Tuning a minibinder against a lysozyme inhibitor

The target is a Burkholderiales protein of the membrane-bound lysozyme-inhibitor of c-type lysozyme family.

Target sequence: MKASLISAACLAVAAPFATAQNKPATKPAAPAAEVTLVCEAVYLPARTTWTRTVGIAYDKKRVRAVQIDGVPVYTFAIQETMILTAVDNERIQIDTAAQTWSSDFRGQATAQGRCERQ

Starting binder, the first parent sequence: QSPPERKFLRVARQAKKILKEHLPDKLAERLHKEIIKELQKQVQKEHPGAPKSEKLLRMARLMPPYLIFAVYKAEKELAAQ

Structure prediction before any mutation:
Amino acid sequence: MKASLISAACLAVAAPFATAQNKPATKPAAPAAEVTLVCEAVYLPARTTWTRTVGIAYDKKRVRAVQIDGVPVYTFAIQETMILTAVDNERIQIDTAAQTWSSDFRGQATAQGRCERQ
Amino acid sequence: QSPPERKFLRVARQAKKILKEHLPDKLAERLHKEIIKELQKQVQKEHPGAPKSEKLLRMARLMPPYLIFAVYKAEKELAAQ
């Protein structure tokens, strides 16, 4: 009599009735900015002034989140007082101590400007 | 209107003013409409599920580089004529 003991735990987990779920309606809220810099950026070669805003949220003394023109930026680096990021093919550098903006759009439009803390 | 709508409308008006400062009126009006369509298309492509308020803010953020590039291209084309 060759009886094989099947010791596999055949737990047929009774799946609860799956109902069609609404897709998730919300994303995690971006942290509110604690500091806002308003920057007057002069673009070349067209020599056009544009107001850019930088929102910064801190955890203790470290930059936790950055917003550009009210929209979160998920990839940024901090080098001393500099915030370095790239959004929408524009490379952006903000010096929070000198309160300056510099940026480069596709190597075709560059901007420099001064910022004021609000 | 909501704060994101006000922000976008302000940015769109500033873009139109800049276009008219650099380009003939008919071209400026045409490019203004084209730039807004490009912004809508890009934001819809990259963030199709985003709420309208977020899409408006993203369009507003995209306006400066799109505008400056469009002005640059248009001025080069006019100079070549």

All structures and binding changes described here are computed predictions, and none has been confirmed by measurement.

The binder's Phe69, in helix 3, rests against the target's Phe105 and Gln108. What is the binding outcome of F69D? No meaningful shift is predicted. Asp69 still touches Phe105 and forms a salt bridge with target Arg106, which may offset the loss of the ring. The parent sequence stays as it is.

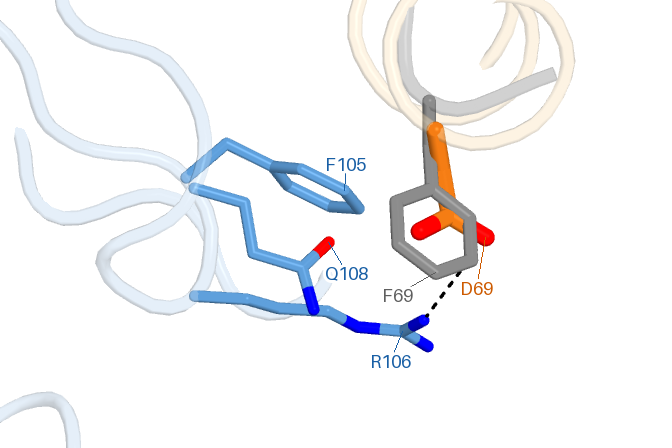
F69D beside target Phe105, Arg106 and Gln108, with the old side chain gray, the new one orange and target residues blue. These views use one predicted model apiece and draw its polar contacts as dashes; the text counts only contacts that most of the models share.

Ala15, in the binder's helix 1, only grazes target Trp50. Would the A15V mutant be a stronger or a weaker candidate? Far weaker, the prediction says. No reliable bound arrangement emerges, perhaps because a branched side chain lacks room here.

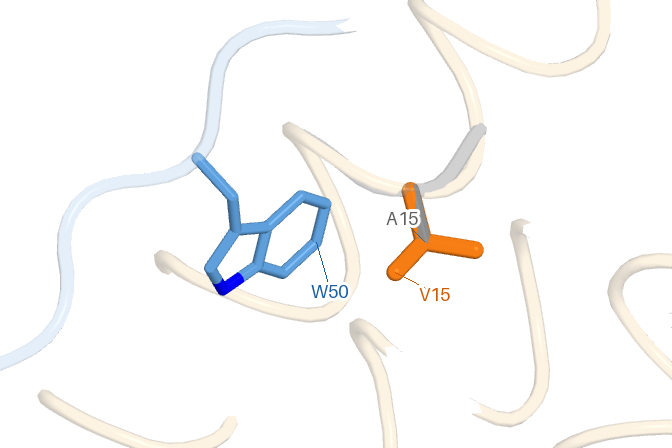
A15V laid onto the parent's pose, with target Trp50.

Binder Leu57, in helix 3, brushes the target's Gly70 and Val71. How does L57F look for binding? Poor; predicted binding deteriorates. The mutant cannot be placed with confidence, and leucine's faint contacts do not explain why.

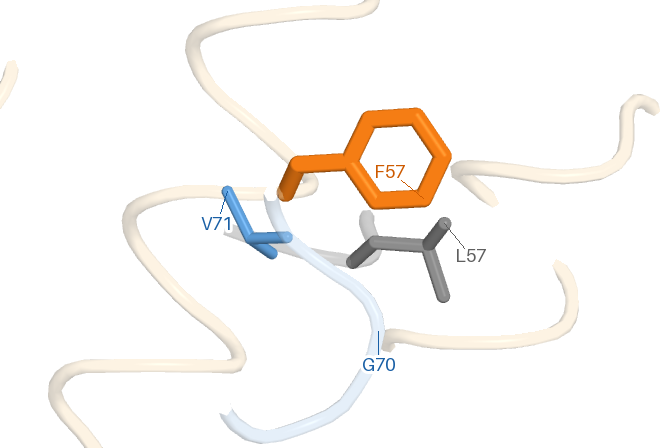
L57F with target Gly70 and Val71.

Ile18, in the binder's helix 1, lies against target Thr48 and Trp50. What does I18S do to binding? A reduction is predicted. The binder shifts, and Ser18 scarcely reaches Thr48. Some contacts form elsewhere, but they probably cannot replace the nonpolar cover that isoleucine gives this strand.

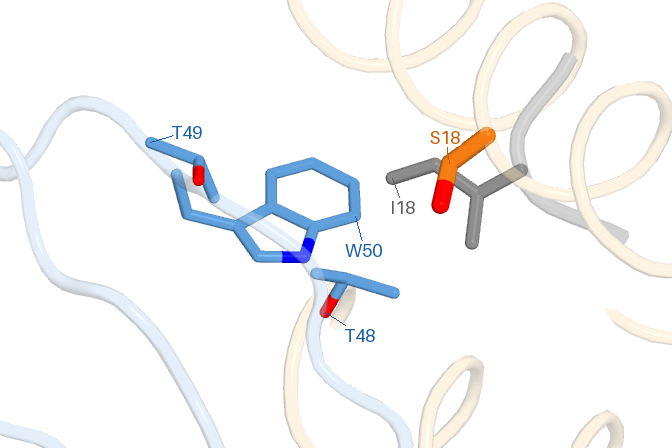
I18S with target Thr48, Thr49 and Trp50.

Binder Arg58, in helix 3, leans on target Val71. Would R58D make a stronger or a weaker candidate? Much weaker, by the computation, which finds no convincing pose. Aspartate may be too short to reach Val71, and it likely brings negative charge too near the target's Asp69 and Asp88.

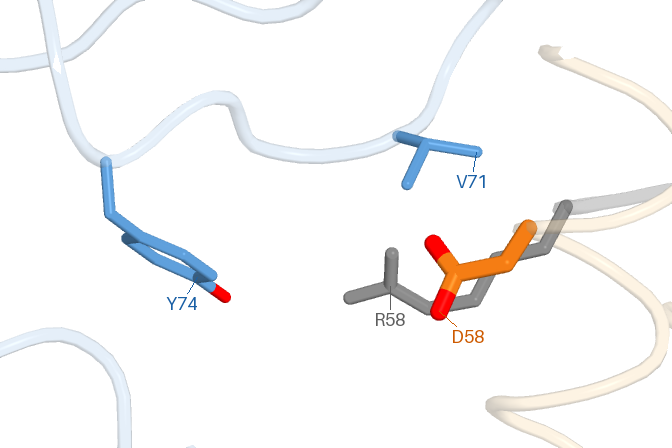
R58D with target Val71 and Tyr74.

Back at binder Ala15, on the fringe of target Trp50, how does A15R look? Unfavorable, with binding expected to decline. Arg15 also just skims the ring, so its length buys nothing. Its flexibility may make it less disruptive than valine, but little alanine seems to fit better than either.

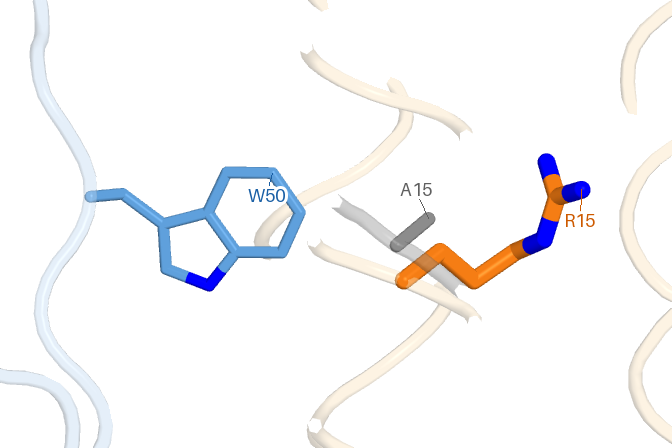
A15R with target Trp50.

The binder's Pro64, in helix 3, nestles against target Trp50 and Arg52. What is the binding outcome of P64Y? A large predicted reduction, with no dependable pose. The compact proline ring probably fills a space too tight for tyrosine, and may also set the local backbone shape.

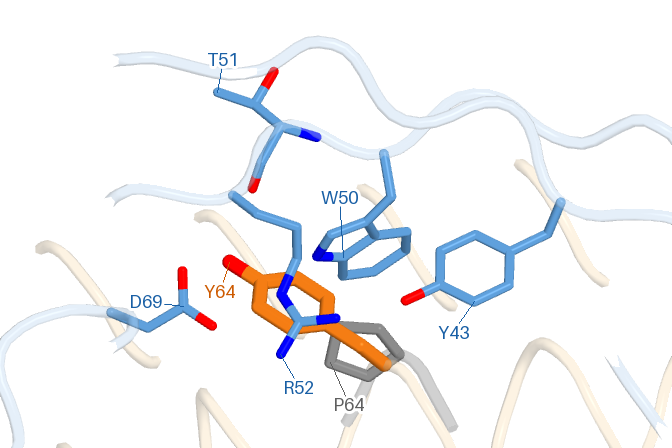
P64Y laid onto the parent's pose, with target Tyr43, Trp50 and Arg52.

Binder Lys7, in helix 1, makes only glancing contact with target Asp69. Would the K7Q mutant be stronger or weaker? Neither; it is predicted to be equivalent. Gln7 is just as marginal a neighbor, suggesting that the charge matters little here. Lysine is kept.

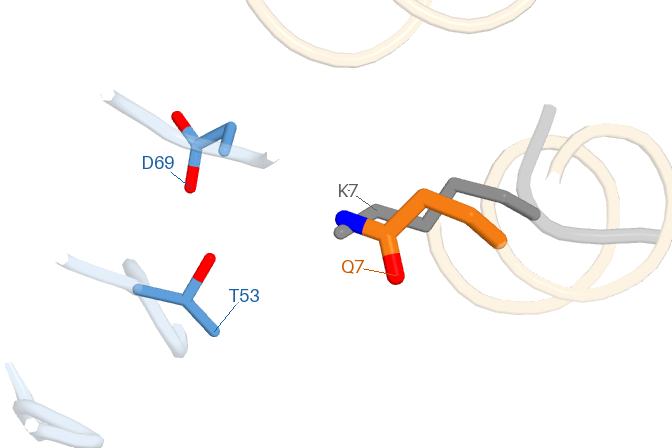
K7Q with target Thr53 and Asp69.

Met63, in the binder's helix 3, presses on target Trp50. How does M63Q look for binding? Poor; modelled binding falls, and the pose becomes uncertain. Glutamine is similar in length, but its polar amide is presumably a worse partner for an aromatic ring than methionine's greasy thioether.

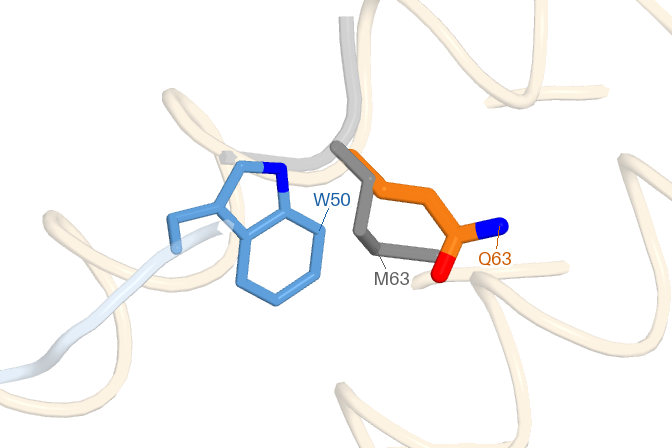
M63Q with target Trp50.

Binder Val11 meets the same tryptophan from helix 1. What comes of V11I? No real change in predicted binding. Ile11 keeps the contact, and elsewhere binder Tyr66 gains a hydrogen bond to target Arg106. Either branched hydrophobic residue appears to serve, and valine stays.

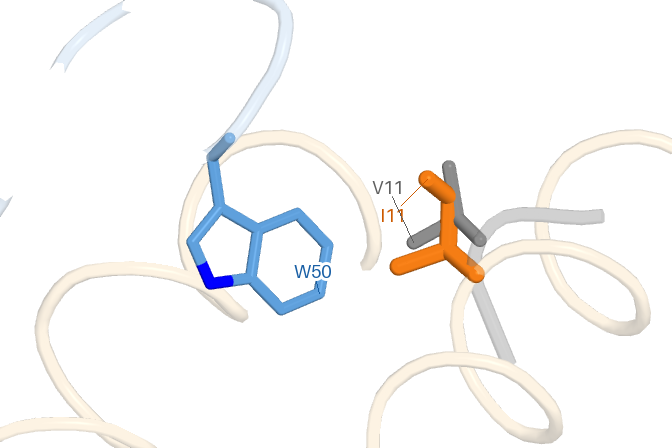
V11I with target Trp50.

The binder's Ile68, in helix 3, sits among target Tyr43, Thr48 and Ala109. Would I68K be a stronger or a weaker candidate? Far weaker, as modelled, and without a trustworthy pose. A long, charged side chain is probably costly to bury among these uncharged residues.

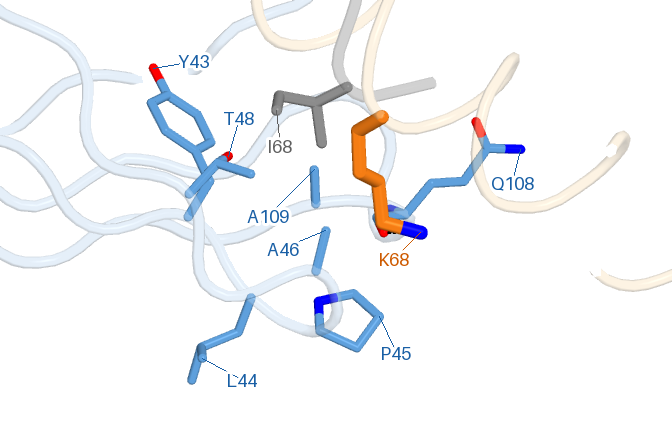
I68K with target Tyr43, Ala46, Thr48 and Ala109.

Returning to binder Ile18, which spans target Thr48 and Trp50, how does I18M look? Unpromising; computed binding weakens. Met18 holds Thr48 but lets go of Trp50, and binder Pro64 loses touch with target Arg52. Taken with the serine mutant, this suggests that isoleucine's shape matters along with its hydrophobicity.

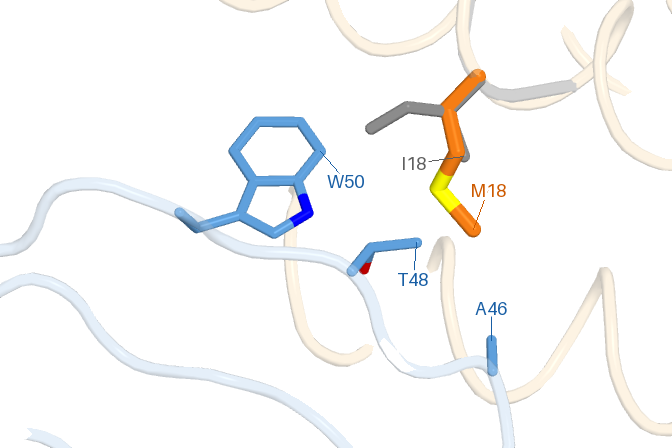
I18M, with the old binder laid onto the new pose, beside target Ala46, Thr48 and Trp50.

Binder Leu57 lies just within reach of target Gly70 and Val71. What is the binding outcome of L57V? A predicted reduction, with no well-defined pose. Both a smaller and a larger residue fare worse in this parent sequence, for reasons the contacts leave open.

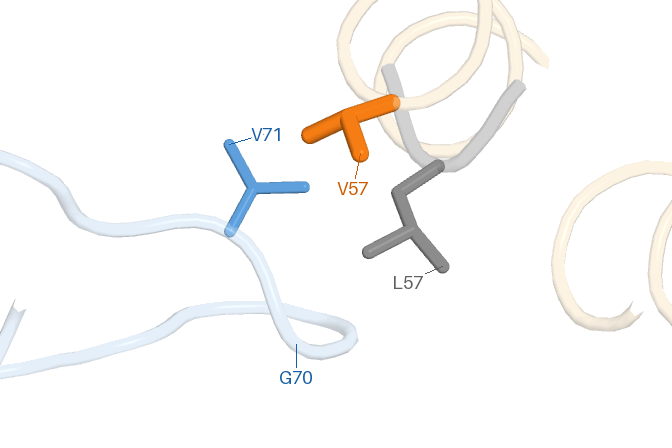
L57V with target Gly70 and Val71.

Binder Arg61, in helix 3, touches the target's Ile68, Asp69, Val71 and Val87, hydrogen-bonds to the Val71 backbone and forms a salt bridge with Asp88. Would the R61S mutant be stronger or weaker? Far stronger, according to the prediction. Ser61 sits against target Asp69 and hydrogen-bonds to it, while its backbone bonds to target Arg52. Elsewhere, binder Leu57 meets target Val71, binder Tyr66 bonds to Asp88, and binder Phe69 reaches Arg106, though binder Ile68 leaves Thr48. The small serine may let the helix seat better than arginine allows, so a residue rich in contacts can still be worth replacing. R61S joins the parent sequence.

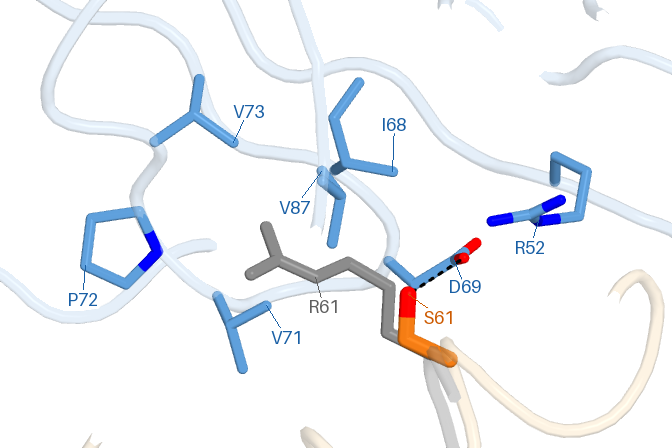
R61S with target Arg52, Ile68, Asp69, Val71 and Val87.

In this new parent, binder Ile68 contacts target Tyr43, Ala46 and Ala109. How does I68N look for binding? Promising: predicted binding improves. Asn68 keeps those neighbors, adds target Leu44, and hydrogen-bonds to Thr48 and the backbones of Tyr43 and Ala46. Its short, neutral amide seems to satisfy polar groups around this loop in a way that neither isoleucine nor lysine can. Farther off, binder Gln42 and His47 bond to target Arg106 and Asp88, respectively, while binder His22 parts from Ala46 and binder Tyr66 loses its bond to Asp88. I68N is carried forward alongside R61S.

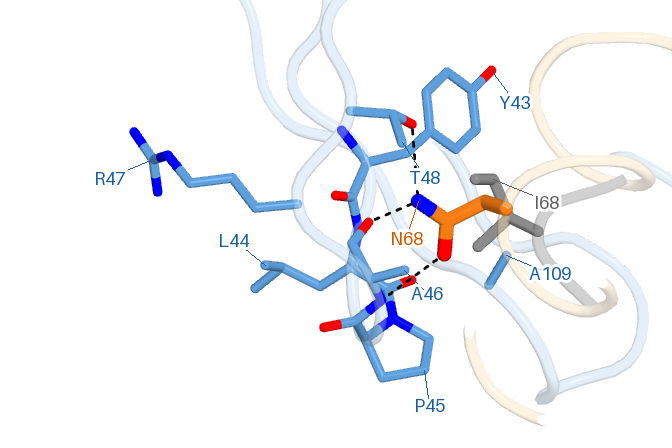
I68N with target Tyr43, Leu44, Ala46, Thr48 and Ala109.

Binder Pro64 is now cradled by target Tyr43, Trp50 and Arg52. What does P64L do to binding? A large reduction is predicted. Leu64 keeps the aromatic contacts but loses Arg52. Binder Ser61 also loses its backbone bond to Arg52, and binder Met63 comes away from Trp50. As with tyrosine, extra bulk or altered backbone geometry probably unseats the neighboring residues.

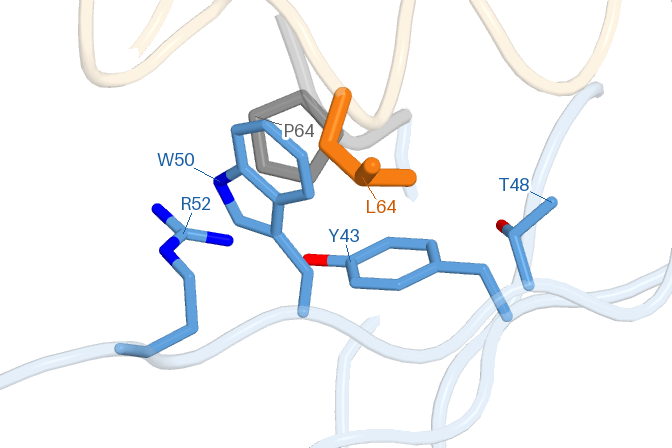
P64L with target Tyr43, Thr48, Trp50 and Arg52.

Binder Leu57 now rests on target Gly70. Would L57Y give a stronger or a weaker candidate? Neither; the two look equivalent in the prediction. Tyr57 also rests on Gly70, and binder Lys7 gains a salt bridge with target Asp69. The ring seems tolerated without adding much, so leucine remains.

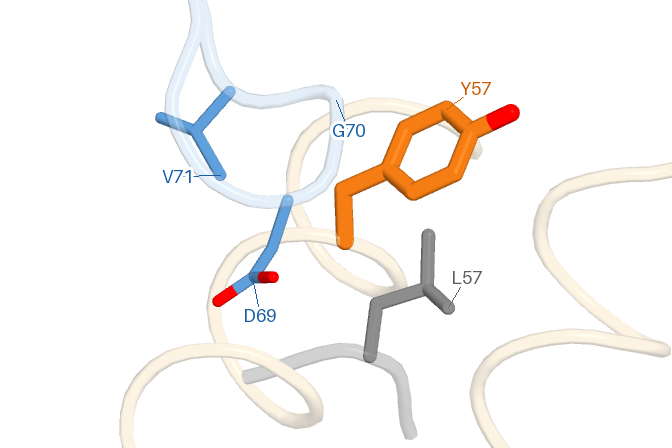
L57Y with target Asp69, Gly70 and Val71.

With binder Leu57 still against target Gly70, how does L57F look in the current parent sequence? Unremarkable, with predicted binding about the same. Phe57 keeps the contact and the Lys7 salt bridge appears again, while binder Val11 slips off target Trp50. The same mutation was harmful earlier, so R61S and I68N, singly or together, apparently make this position more forgiving. The parent sequence is retained.

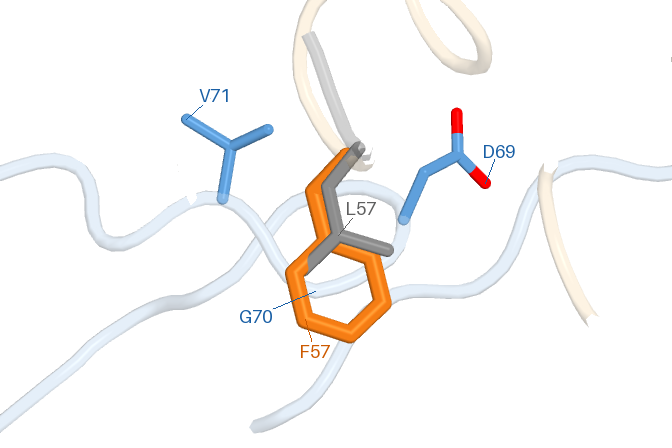
L57F with target Asp69, Gly70 and Val71.

The best design overall carries R61S and I68N. Its interface is modelled with confidence, and it is predicted to bind far better than the starting binder.

Final sequence: QSPPERKFLRVARQAKKILKEHLPDKLAERLHKEIIKELQKQVQKEHPGAPKSEKLLRMASLMPPYLNFAVYKAEKELAAQ

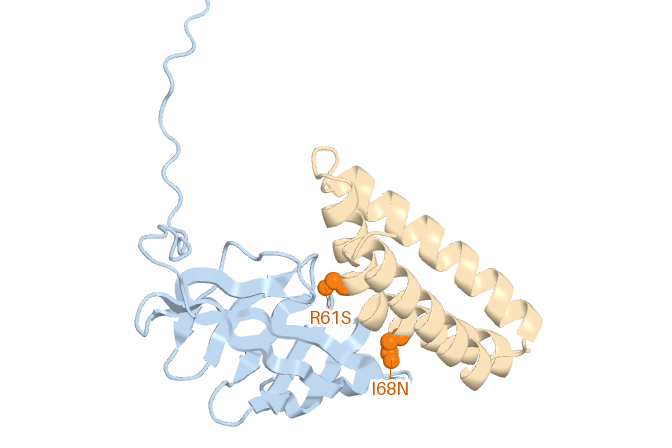
The whole final complex, with the target pale blue, the binder pale orange and the side chains changed from the start as orange spheres.

What, then, does this target want from a binder? The predictions favor a closely fitted, largely nonpolar surface around target Trp50, supplied by the binder's Val11, Gln14, Ala15, Ile18, Met63, Pro64 and Leu67. Position 11 accepts valine or isoleucine, but 15 does best as a small alanine, 18 as a branched isoleucine, 63 as a nonpolar methionine and 64 as a compact proline.

On either side of that patch, the predictions favor short, neutral hydrogen-bonding residues: serine at binder position 61, facing target Arg52 and Asp69, and asparagine at 68, facing the target's stretch from Tyr43 to Thr48. They also favor keeping binder Arg58, which in the final model touches target Val71 and pairs with Asp88. Binder positions 7 and 69 tolerate the mutations tried, and the tolerance of 57 depends on the rest of the sequence. The changes to avoid, on these predictions, are added bulk at 15 or 64, serine or methionine at 18, an acid at 58, a polar amide at 63, and long, positively charged side chains at 61 or 68.